The target is the ribonuclease R winged-helix domain-containing protein from Halobacteria.

Target sequence: MRKRANWMNEKDDIILELLQETGLALPVTPIHENLRLQGYDFTRRTVRRRLKRLESHGLVNSLLGEKGYYQISDIGEAYLIGDLDVSKLDSSEDSS

Starting antibody Fv, with VH and VL each numbered sequentially: VH: QITLKESGPTLVKPTQTLTLTCTFSGFSLSTKGYLMSWIRQPPGKALEWLASINYRDGKLYNPSLKSRLTVTKDTSKNQVVLTMTNMDPVDTATYYCARIRLPYSIYWGQGTLVTVSS VL: DIQMTQSPSSLSTSVGDRVTITCRASQDISNYLAWYQQKPGKAPKLLIYDASKLQSGVASRFSGSGSGTDFTFTISSLQPEDVATYFCQQFLIFLFTFGQGTKLEIK

Computed backbone of the complex, before any changes:
């Protein structure tokens, strides 16, 4: 069973699950719009903020920097299946 | 060199089940980042996305066809398989296998024409 | 879902002419649009991604522009080998949908 780090919330799970379900690297706007169609109402700005936080803790990788495509990392996948060492996540500072 | 090739029957009768196999080389489905897709094109009409499968068995289906579609994979054989039930003459199309990695990486098979008629 | 409508449905013009094809999305798709070329009996070939970026190995006579709902594909000087059907695809929303295509012929 996955356990969130102190800095994470349920929106991070939702974003990571979308990226895993597709297996694709996606920009912020496609991620936001597909989540909106699933009934989630958090904003595009929130999605961007969570992706940056997930990236800083190694749960997603940003492809080609400027293009802003995000892909779930091996650490992110380990987190989703409950196979992640939680201490690696708790060592990072919260930012908003 | 990346190649994809569709195989299966080219003629089926109405109500029969279609099974198509995509055999590929030059990459592995165990590597993340690739979405294997089945896309069809009726003669003279638009392409239509049917189903996709990723490295972790994540699946996406066209909602209008979902009850008729199953996509599976065999990573050890480098194969992706589409099953489509209850075929009808309107399903006559060229069926393509494709490997997708946005924004610009897409490889297509040659396509296989499947005709549905009695 | 997002409907993609192309104009014109067919076009006949001369070698050397400028060709313009348009694609309209039923909702704002930002720049998440691709253009494909499909020759008879062949699989589609990606020409333009992210509305305006040329795919590697594609001739510079092909270009794309637009954002939001209205997009334009241009061939600056038509060549004989450009006879094909051209179509757009949105990739904002899963089920990536395709335009119905524009058949390009040479007079």
């Amino acid at each position: 069973m996955r356990k969130r780090a102190n800095w994470m919330n349920e929106k991070d799970d939702i974003i990571l699950e979308l990226l895993q379900e597709t297996g694709l690297a996606l920009p912020v706007t496609p991620i936001h719009e597909n989540l909106r169609l699933q009934g989630y109402d958090f904003t595009r700005r929130t999605v961007r903020r969570r992706l940056k936080r997930l990236e800083s803790h190694g749960l997603v990788n940003s492809l080609l920097g400027e293009k802003g495509y995000y892909q779930i990392s091996d650490i992110g996948e380990a987190y989703l299946i409950g196979d992640l060492d939680v201490s690696k996540l708790d060592s990072s500072e919260d930012s908003s | 060199q990346i190649t994809l090739k569709e195989s299966g029957p080219t003629l089926v009768k109405p109500t029969q089940t279609l099974t198509l196999t995509c055999t590929f080389s030059g990459f592995s489905l165990s590597t993340k980042g690739y979405l294997m897709s089945w896309i069809r094109q009726p003669p003279g009409k638009a392409l239509e996305w049917l189903a996709s499968i990723n490295y972790r068995d994540g699946k996406l289906y066209n909602p209008s066809l979902k009850s008729r579609l199953t996509v599976t994979k065999d990573t050890s054989k480098n194969q992706v398989v589409l099953t489509m039930t209850n075929m009808d003459p309107v399903d006559t199309a060229t069926y393509y296998c494709a490997r997708i990695r946005l924004p610009y990486s897409i490889y297509w098979g040659q396509g296989t024409l499947v005709t549905v008629s009695s | 879902d997002i409907q993609m409508t192309q104009s014109p449905s067919s076009l006949s013009t001369s070698v050397g002419d400028r060709v313009t094809i348009t694609c309209r999305a039923s909702q704002d798709i930002s720049n998440y649009l691709a253009w494909y070329q499909q020759k008879p009996g062949k699989a589609p070939k990606l020409l333009i991604y992210d509305a305006s970026k040329l795919q590697s190995g594609v001739a510079s006579r092909f270009s794309g522009s637009g954002s939001g709902t209205d997009f334009t594909f241009t061939i600056s000087s038509l060549q004989p080998e450009d006879v094909a059907t051209y179509f757009c695809q949105q990739f904002l929303i899963f089920l990536f949908t395709f335009g119905q295509g524009t058949k390009l012929e040479i007079k």

All structures and effects on binding described here are computed predictions, not laboratory measurements.

## VH R56K

What happens when the starting design takes the substitution VH R56K in CDR-H2? It is predicted to be tolerated. Arginine lies against target Q20 and E77 and forms a salt bridge with E77, whereas the shorter lysine only grazes E77. This bridge seems dispensable, at least while a positive charge remains. The parent sequence, meaning the best design so far, keeps arginine.

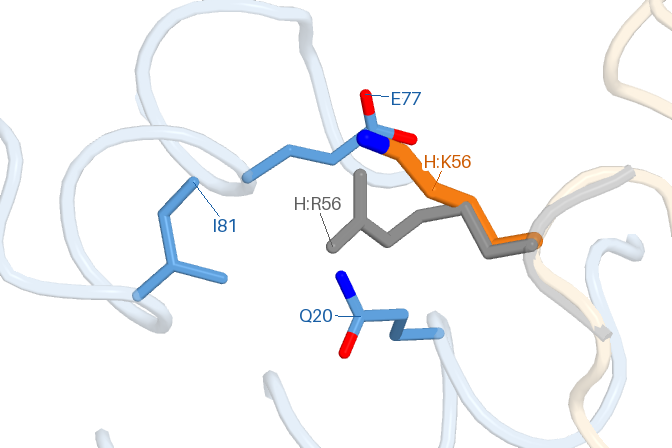
VH R56K beside target Q20 and E77, with the old side chain in gray, the new one in orange and target residues in blue. Dashes in these pictures mark polar contacts in a single prediction; some don't hold up in repeat predictions, and the text doesn't count them.

## VH N54T

Does VH N54T, also in CDR-H2, make a difference? Predicted binding is essentially unchanged. Asparagine hydrogen bonds to the backbone of target Q20 and E21. Threonine gives up those bonds but still rests against target T22 and G23, which may be enough here. The substitution is not carried forward.

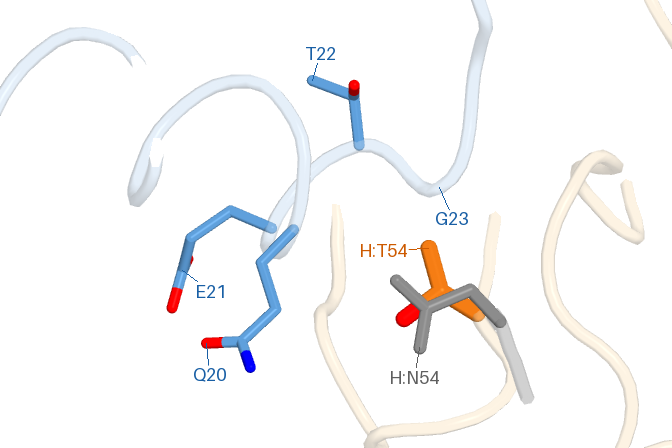
VH N54T with target Q20, E21, T22 and G23.

## VH L102Y

How does VH L102Y fare in CDR-H3? It is expected neither to help nor to hurt, so leucine stays. Leucine contacts target L24, and the larger tyrosine also reaches L26, P27, P30 and Y69. However, VH N54 loses its packing with target G23, as does VL Y32 with target P27, possibly cancelling the gain.

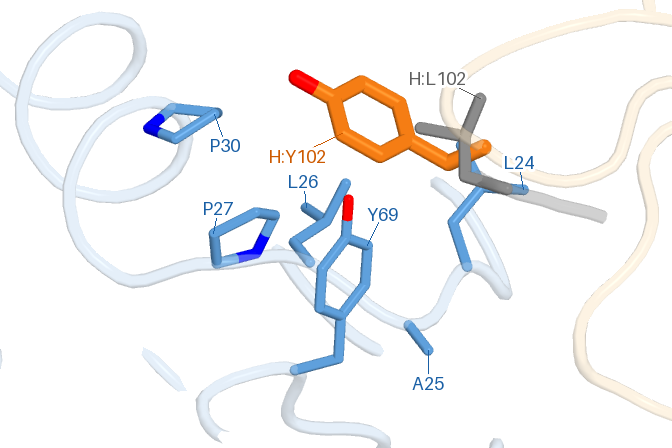
VH L102Y among target L24, L26, P27, P30 and Y69.

## VH N54S

What does VH N54S do in CDR-H2? This substitution is predicted to be advantageous, and the mutant becomes the parent sequence. Serine keeps the hydrogen bond to the target E21 backbone and the contact with T22, while letting go of Q20 and G23. Meanwhile, VH K32 gains contact with target I72, and VH Y55 with target Q20. Since threonine brings no benefit, serine's small, unbranched shape may be what lets its neighbors settle against the target.

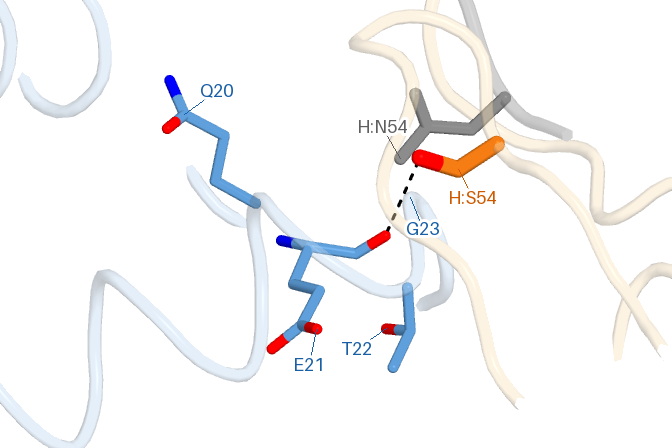
VH N54S with target Q20, E21, T22 and G23.

## VH L35R

What follows from VH L35R in CDR-H1? The mutant is predicted to bind about as well as the parent sequence, which retains leucine. Both side chains lie against target T22 and L24, and arginine adds hydrogen bonds to the target backbone at E21 and T22. Its long stem probably stands in for leucine, while the new bonds may only repay the cost of drawing a charge out of water.

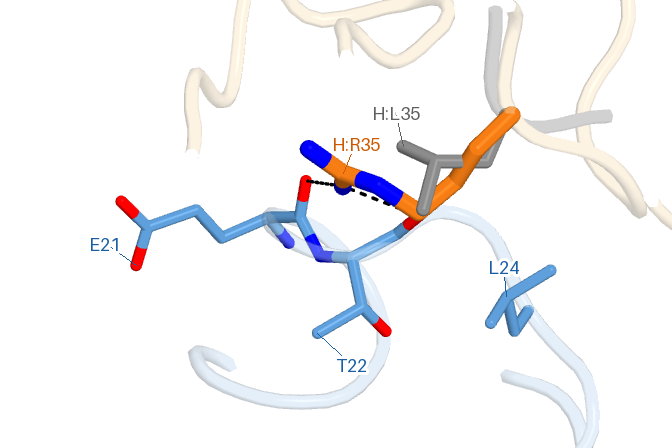
VH L35R next to target E21, T22 and L24.

## VH G58A

Does VH G58A in CDR-H2 help or hurt? It is expected to hurt, and glycine stays. Glycine only brushes target E21, while alanine's methyl group sits against it. The added contact does not explain the setback by itself. Perhaps the loop needs glycine's backbone freedom, or a nonpolar group is a poor neighbor for the glutamate.

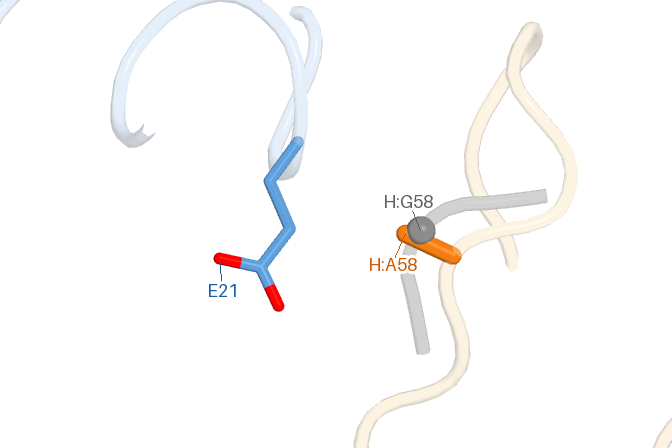
VH G58A beside target E21.

## VH K32T

How does the design respond to VH K32T in CDR-H1? The substitution is predicted to be damaging and is dropped. Lysine runs along target Q71 and I72 and forms salt bridges with D74 and E77 on the following helix. Short, uncharged threonine only skims this area. VH R101 gains a hydrogen bond to target Q71, and VH P103 and Y104 meet target L64, but these gains apparently cannot replace lysine's reach and charge.

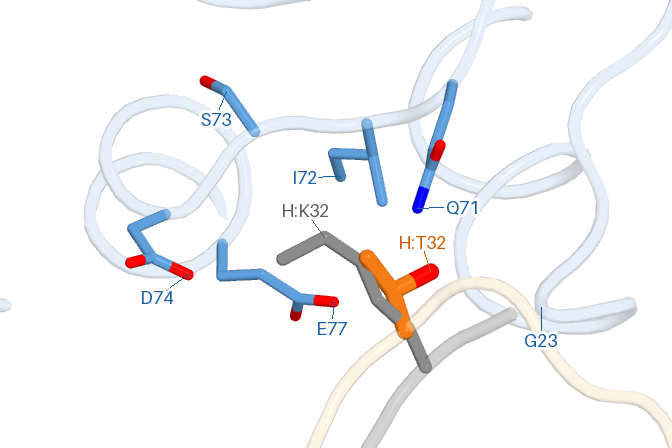
VH K32T facing target Q71, I72, D74 and E77.

## VH Y104R

What is the effect of VH Y104R in CDR-H3? It is predicted to be tolerated, without benefit. Tyrosine rests against target E66 and hydrogen bonds to it, whereas arginine forms a salt bridge with the same residue. The two ways of engaging this glutamate appear roughly equivalent. The parent sequence keeps tyrosine.

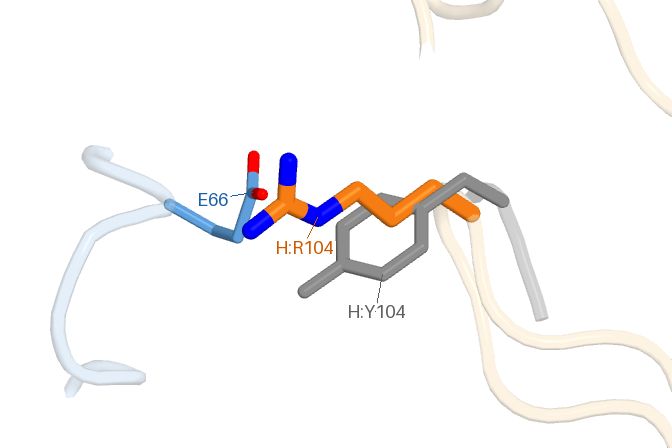
VH Y104R beside target E66.

## VH L60N

Does VH L60N in CDR-H2 matter? Yes, it is expected to hurt, so leucine is retained. Neither residue makes a lasting contact with the target, which suggests an indirect effect. In the mutant, VL F94 no longer packs against target T22 and N34, and VH P103 loses target E66. Leucine may help support CDR-L3 in a shape that fits the target.

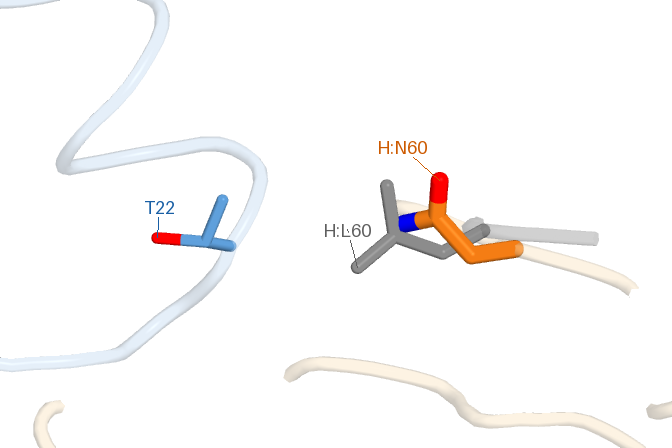
VH L60N shown with target T22.

## VL L92Y

How does VL L92Y in CDR-L3 compare with the parent sequence? It is predicted to be damaging and is not kept. Leucine fits against target T29, P30 and E33 along a helix. Tyrosine preserves the contacts with T29 and E33, as well as the hydrogen bond from its own backbone to target N34, but loses P30. A broad, flat ring probably matches this surface less well than leucine's branched tip.

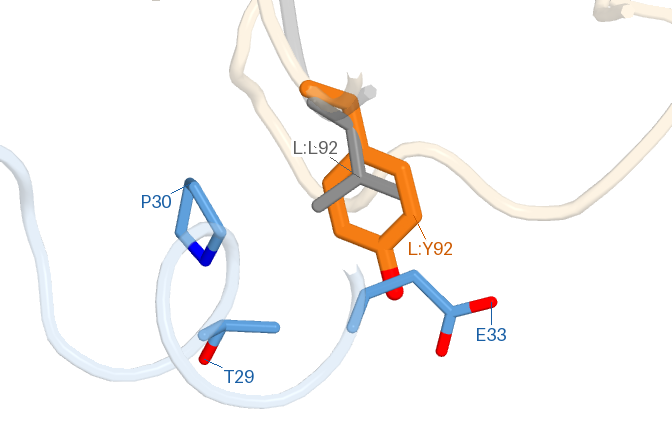
VL L92Y against target T29, P30 and E33.

## VL Q27K

What comes of VL Q27K in CDR-L1? Little change in binding is predicted, and glutamine stays. Glutamine makes only glancing contact with target E33, while lysine places a positive charge near target R36. Like charges repel, but this position seems peripheral enough for water and side-chain movement to soften the penalty.

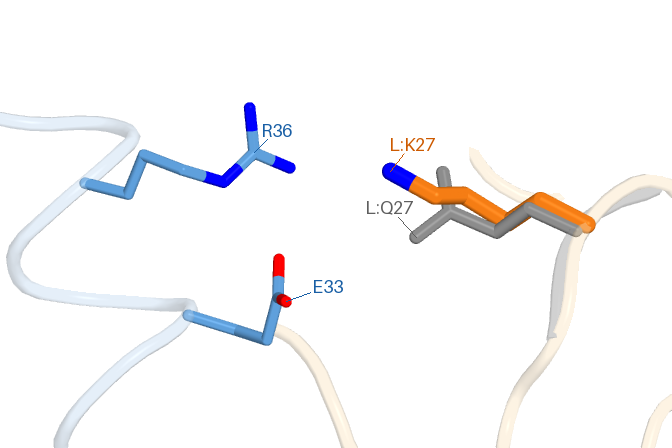
VL Q27K near target E33 and R36.

## VH Y55I

What happens with VH Y55I in CDR-H2? This substitution is expected to hurt, so tyrosine remains. Tyrosine spreads across target Q20, G23 and E77 and hydrogen bonds to E77, whereas isoleucine holds no consistent contact. VH K32 also loses its packing with target I72 and its salt bridge to E77, and VH S54 loses target T22. The long ring and its hydroxyl appear both to engage the target and to steady neighboring contacts.

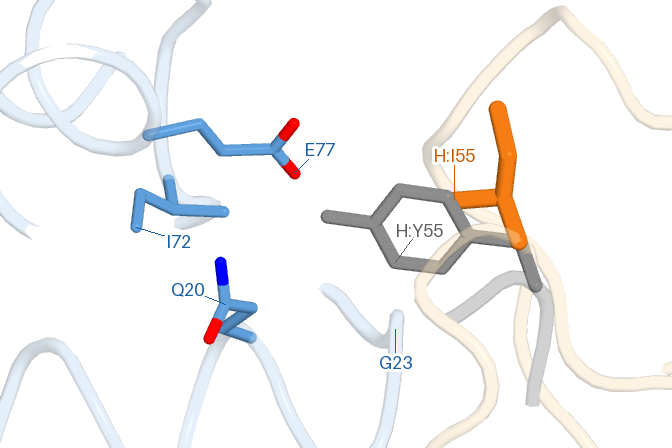
VH Y55I with target Q20, G23, I72 and E77.

## VH L35H

How does VH L35H fare in CDR-H1? Histidine is predicted to be damaging, and leucine is kept. It stays against target L24 but trades leucine's packing with T22 for a hydrogen bond to that residue's backbone. VH R56 gains packing with target E77, yet VH K32, S54 and Y55 lose theirs with target I72, T22 and Q20, respectively. Because arginine is tolerated here, the rigid ring is a likelier cause than polarity alone.

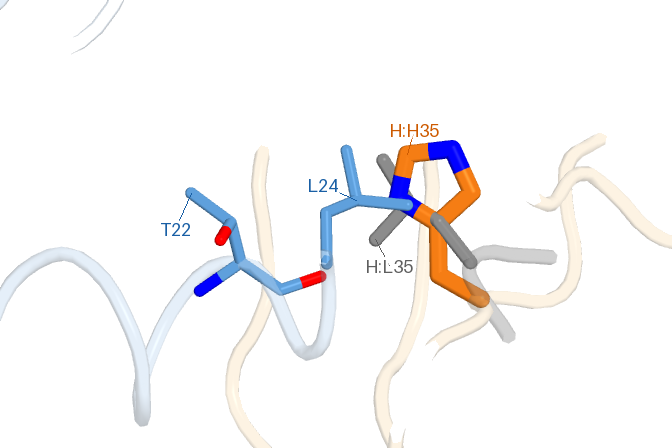
VH L35H next to target T22 and L24.

## VH G58I

What does VH G58I bring to CDR-H2? The mutant is predicted to bind less well and is set aside. Isoleucine presses against target E21, which glycine scarcely reaches, and VL F94 loses contact with target L24. Both a small and a large nonpolar side chain are now expected to hurt here, which suggests a need for glycine's flexibility or lack of bulk.

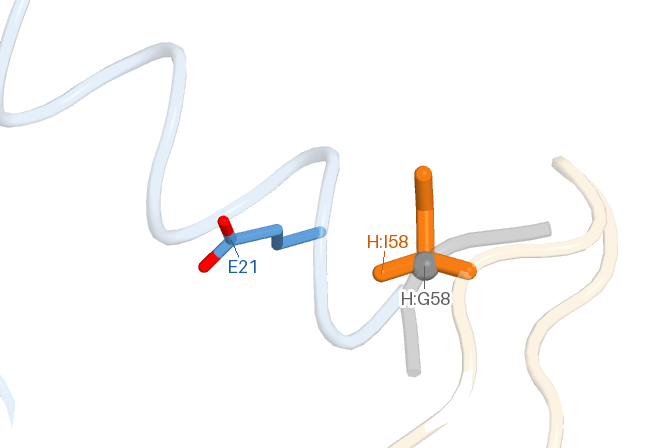
VH G58I beside target E21.

## VL F94L

Does VL F94L in CDR-L3 help or hurt? It is expected to help, and it joins the parent sequence. Like phenylalanine, leucine nestles against target T22, L24, L26 and N34, with its backbone hydrogen bonded to N34. Elsewhere, VH P103 loses contact with target E66, and VL D50 loses a hydrogen bond to target Y69. These contacts do not explain the improvement, although the smaller leucine may fit this largely nonpolar patch with less strain.

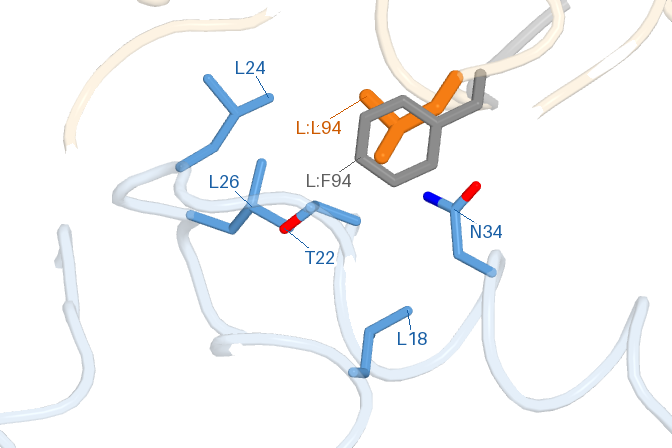
VL F94L among target T22, L24, L26 and N34.

## The resulting design

The best design carries VH N54S and VL F94L. It is predicted to bind far better than the starting design, and its interface is modelled with confidence.

Final sequence: VH: QITLKESGPTLVKPTQTLTLTCTFSGFSLSTKGYLMSWIRQPPGKALEWLASISYRDGKLYNPSLKSRLTVTKDTSKNQVVLTMTNMDPVDTATYYCARIRLPYSIYWGQGTLVTVSS VL: DIQMTQSPSSLSTSVGDRVTITCRASQDISNYLAWYQQKPGKAPKLLIYDASKLQSGVASRFSGSGSGTDFTFTISSLQPEDVATYFCQQFLILLFTFGQGTKLEIK

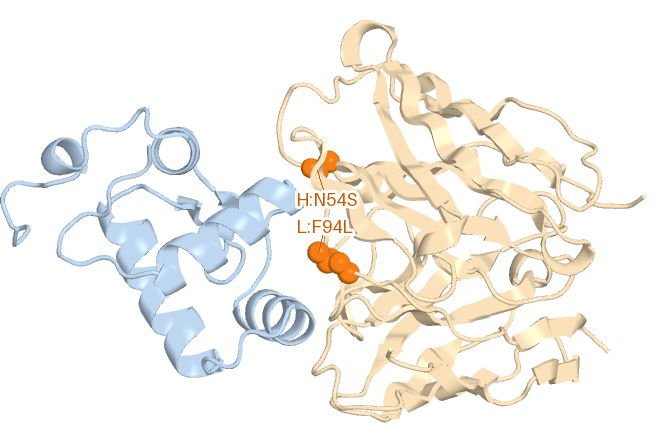
The final complex, with the target in pale blue, the binder in pale orange and the side chains of VH S54 and VL L94 as orange spheres.

## What this target wants from a binder

At the acidic target helix bearing D74 and E77, the predictions favor a long, positive side chain at VH 32 and a hydrogen-bonding aromatic one at VH 55, supplied here by lysine and tyrosine. VH 56 accepts arginine or lysine. Beside target E21 and T22, small residues do best, with serine at VH 54 and glycine at VH 58. The backbone of VH G33 hydrogen bonds to that of target G23.

Across the target loop containing L24 and L26 and the helix from T29 to L37, the predictions favor medium-sized aliphatic side chains. Leucine outperforms the aromatic residues tried at VL 92 and VL 94, and both positions bond to target N34 through their backbones. Leucine also suffices at VH 35 and VH 102. VL Y32, VL I93 and VH P103 add further packing, though they remain untested.

The predictions argue against shortening VH K32 or Y55, adding a nonpolar side chain at VH 58, placing histidine at VH 35, or swapping the apparently supportive VH L60 for asparagine. Extra contacts alone are a poor guide to predicted binding, and both substitutions expected to help make a side chain smaller.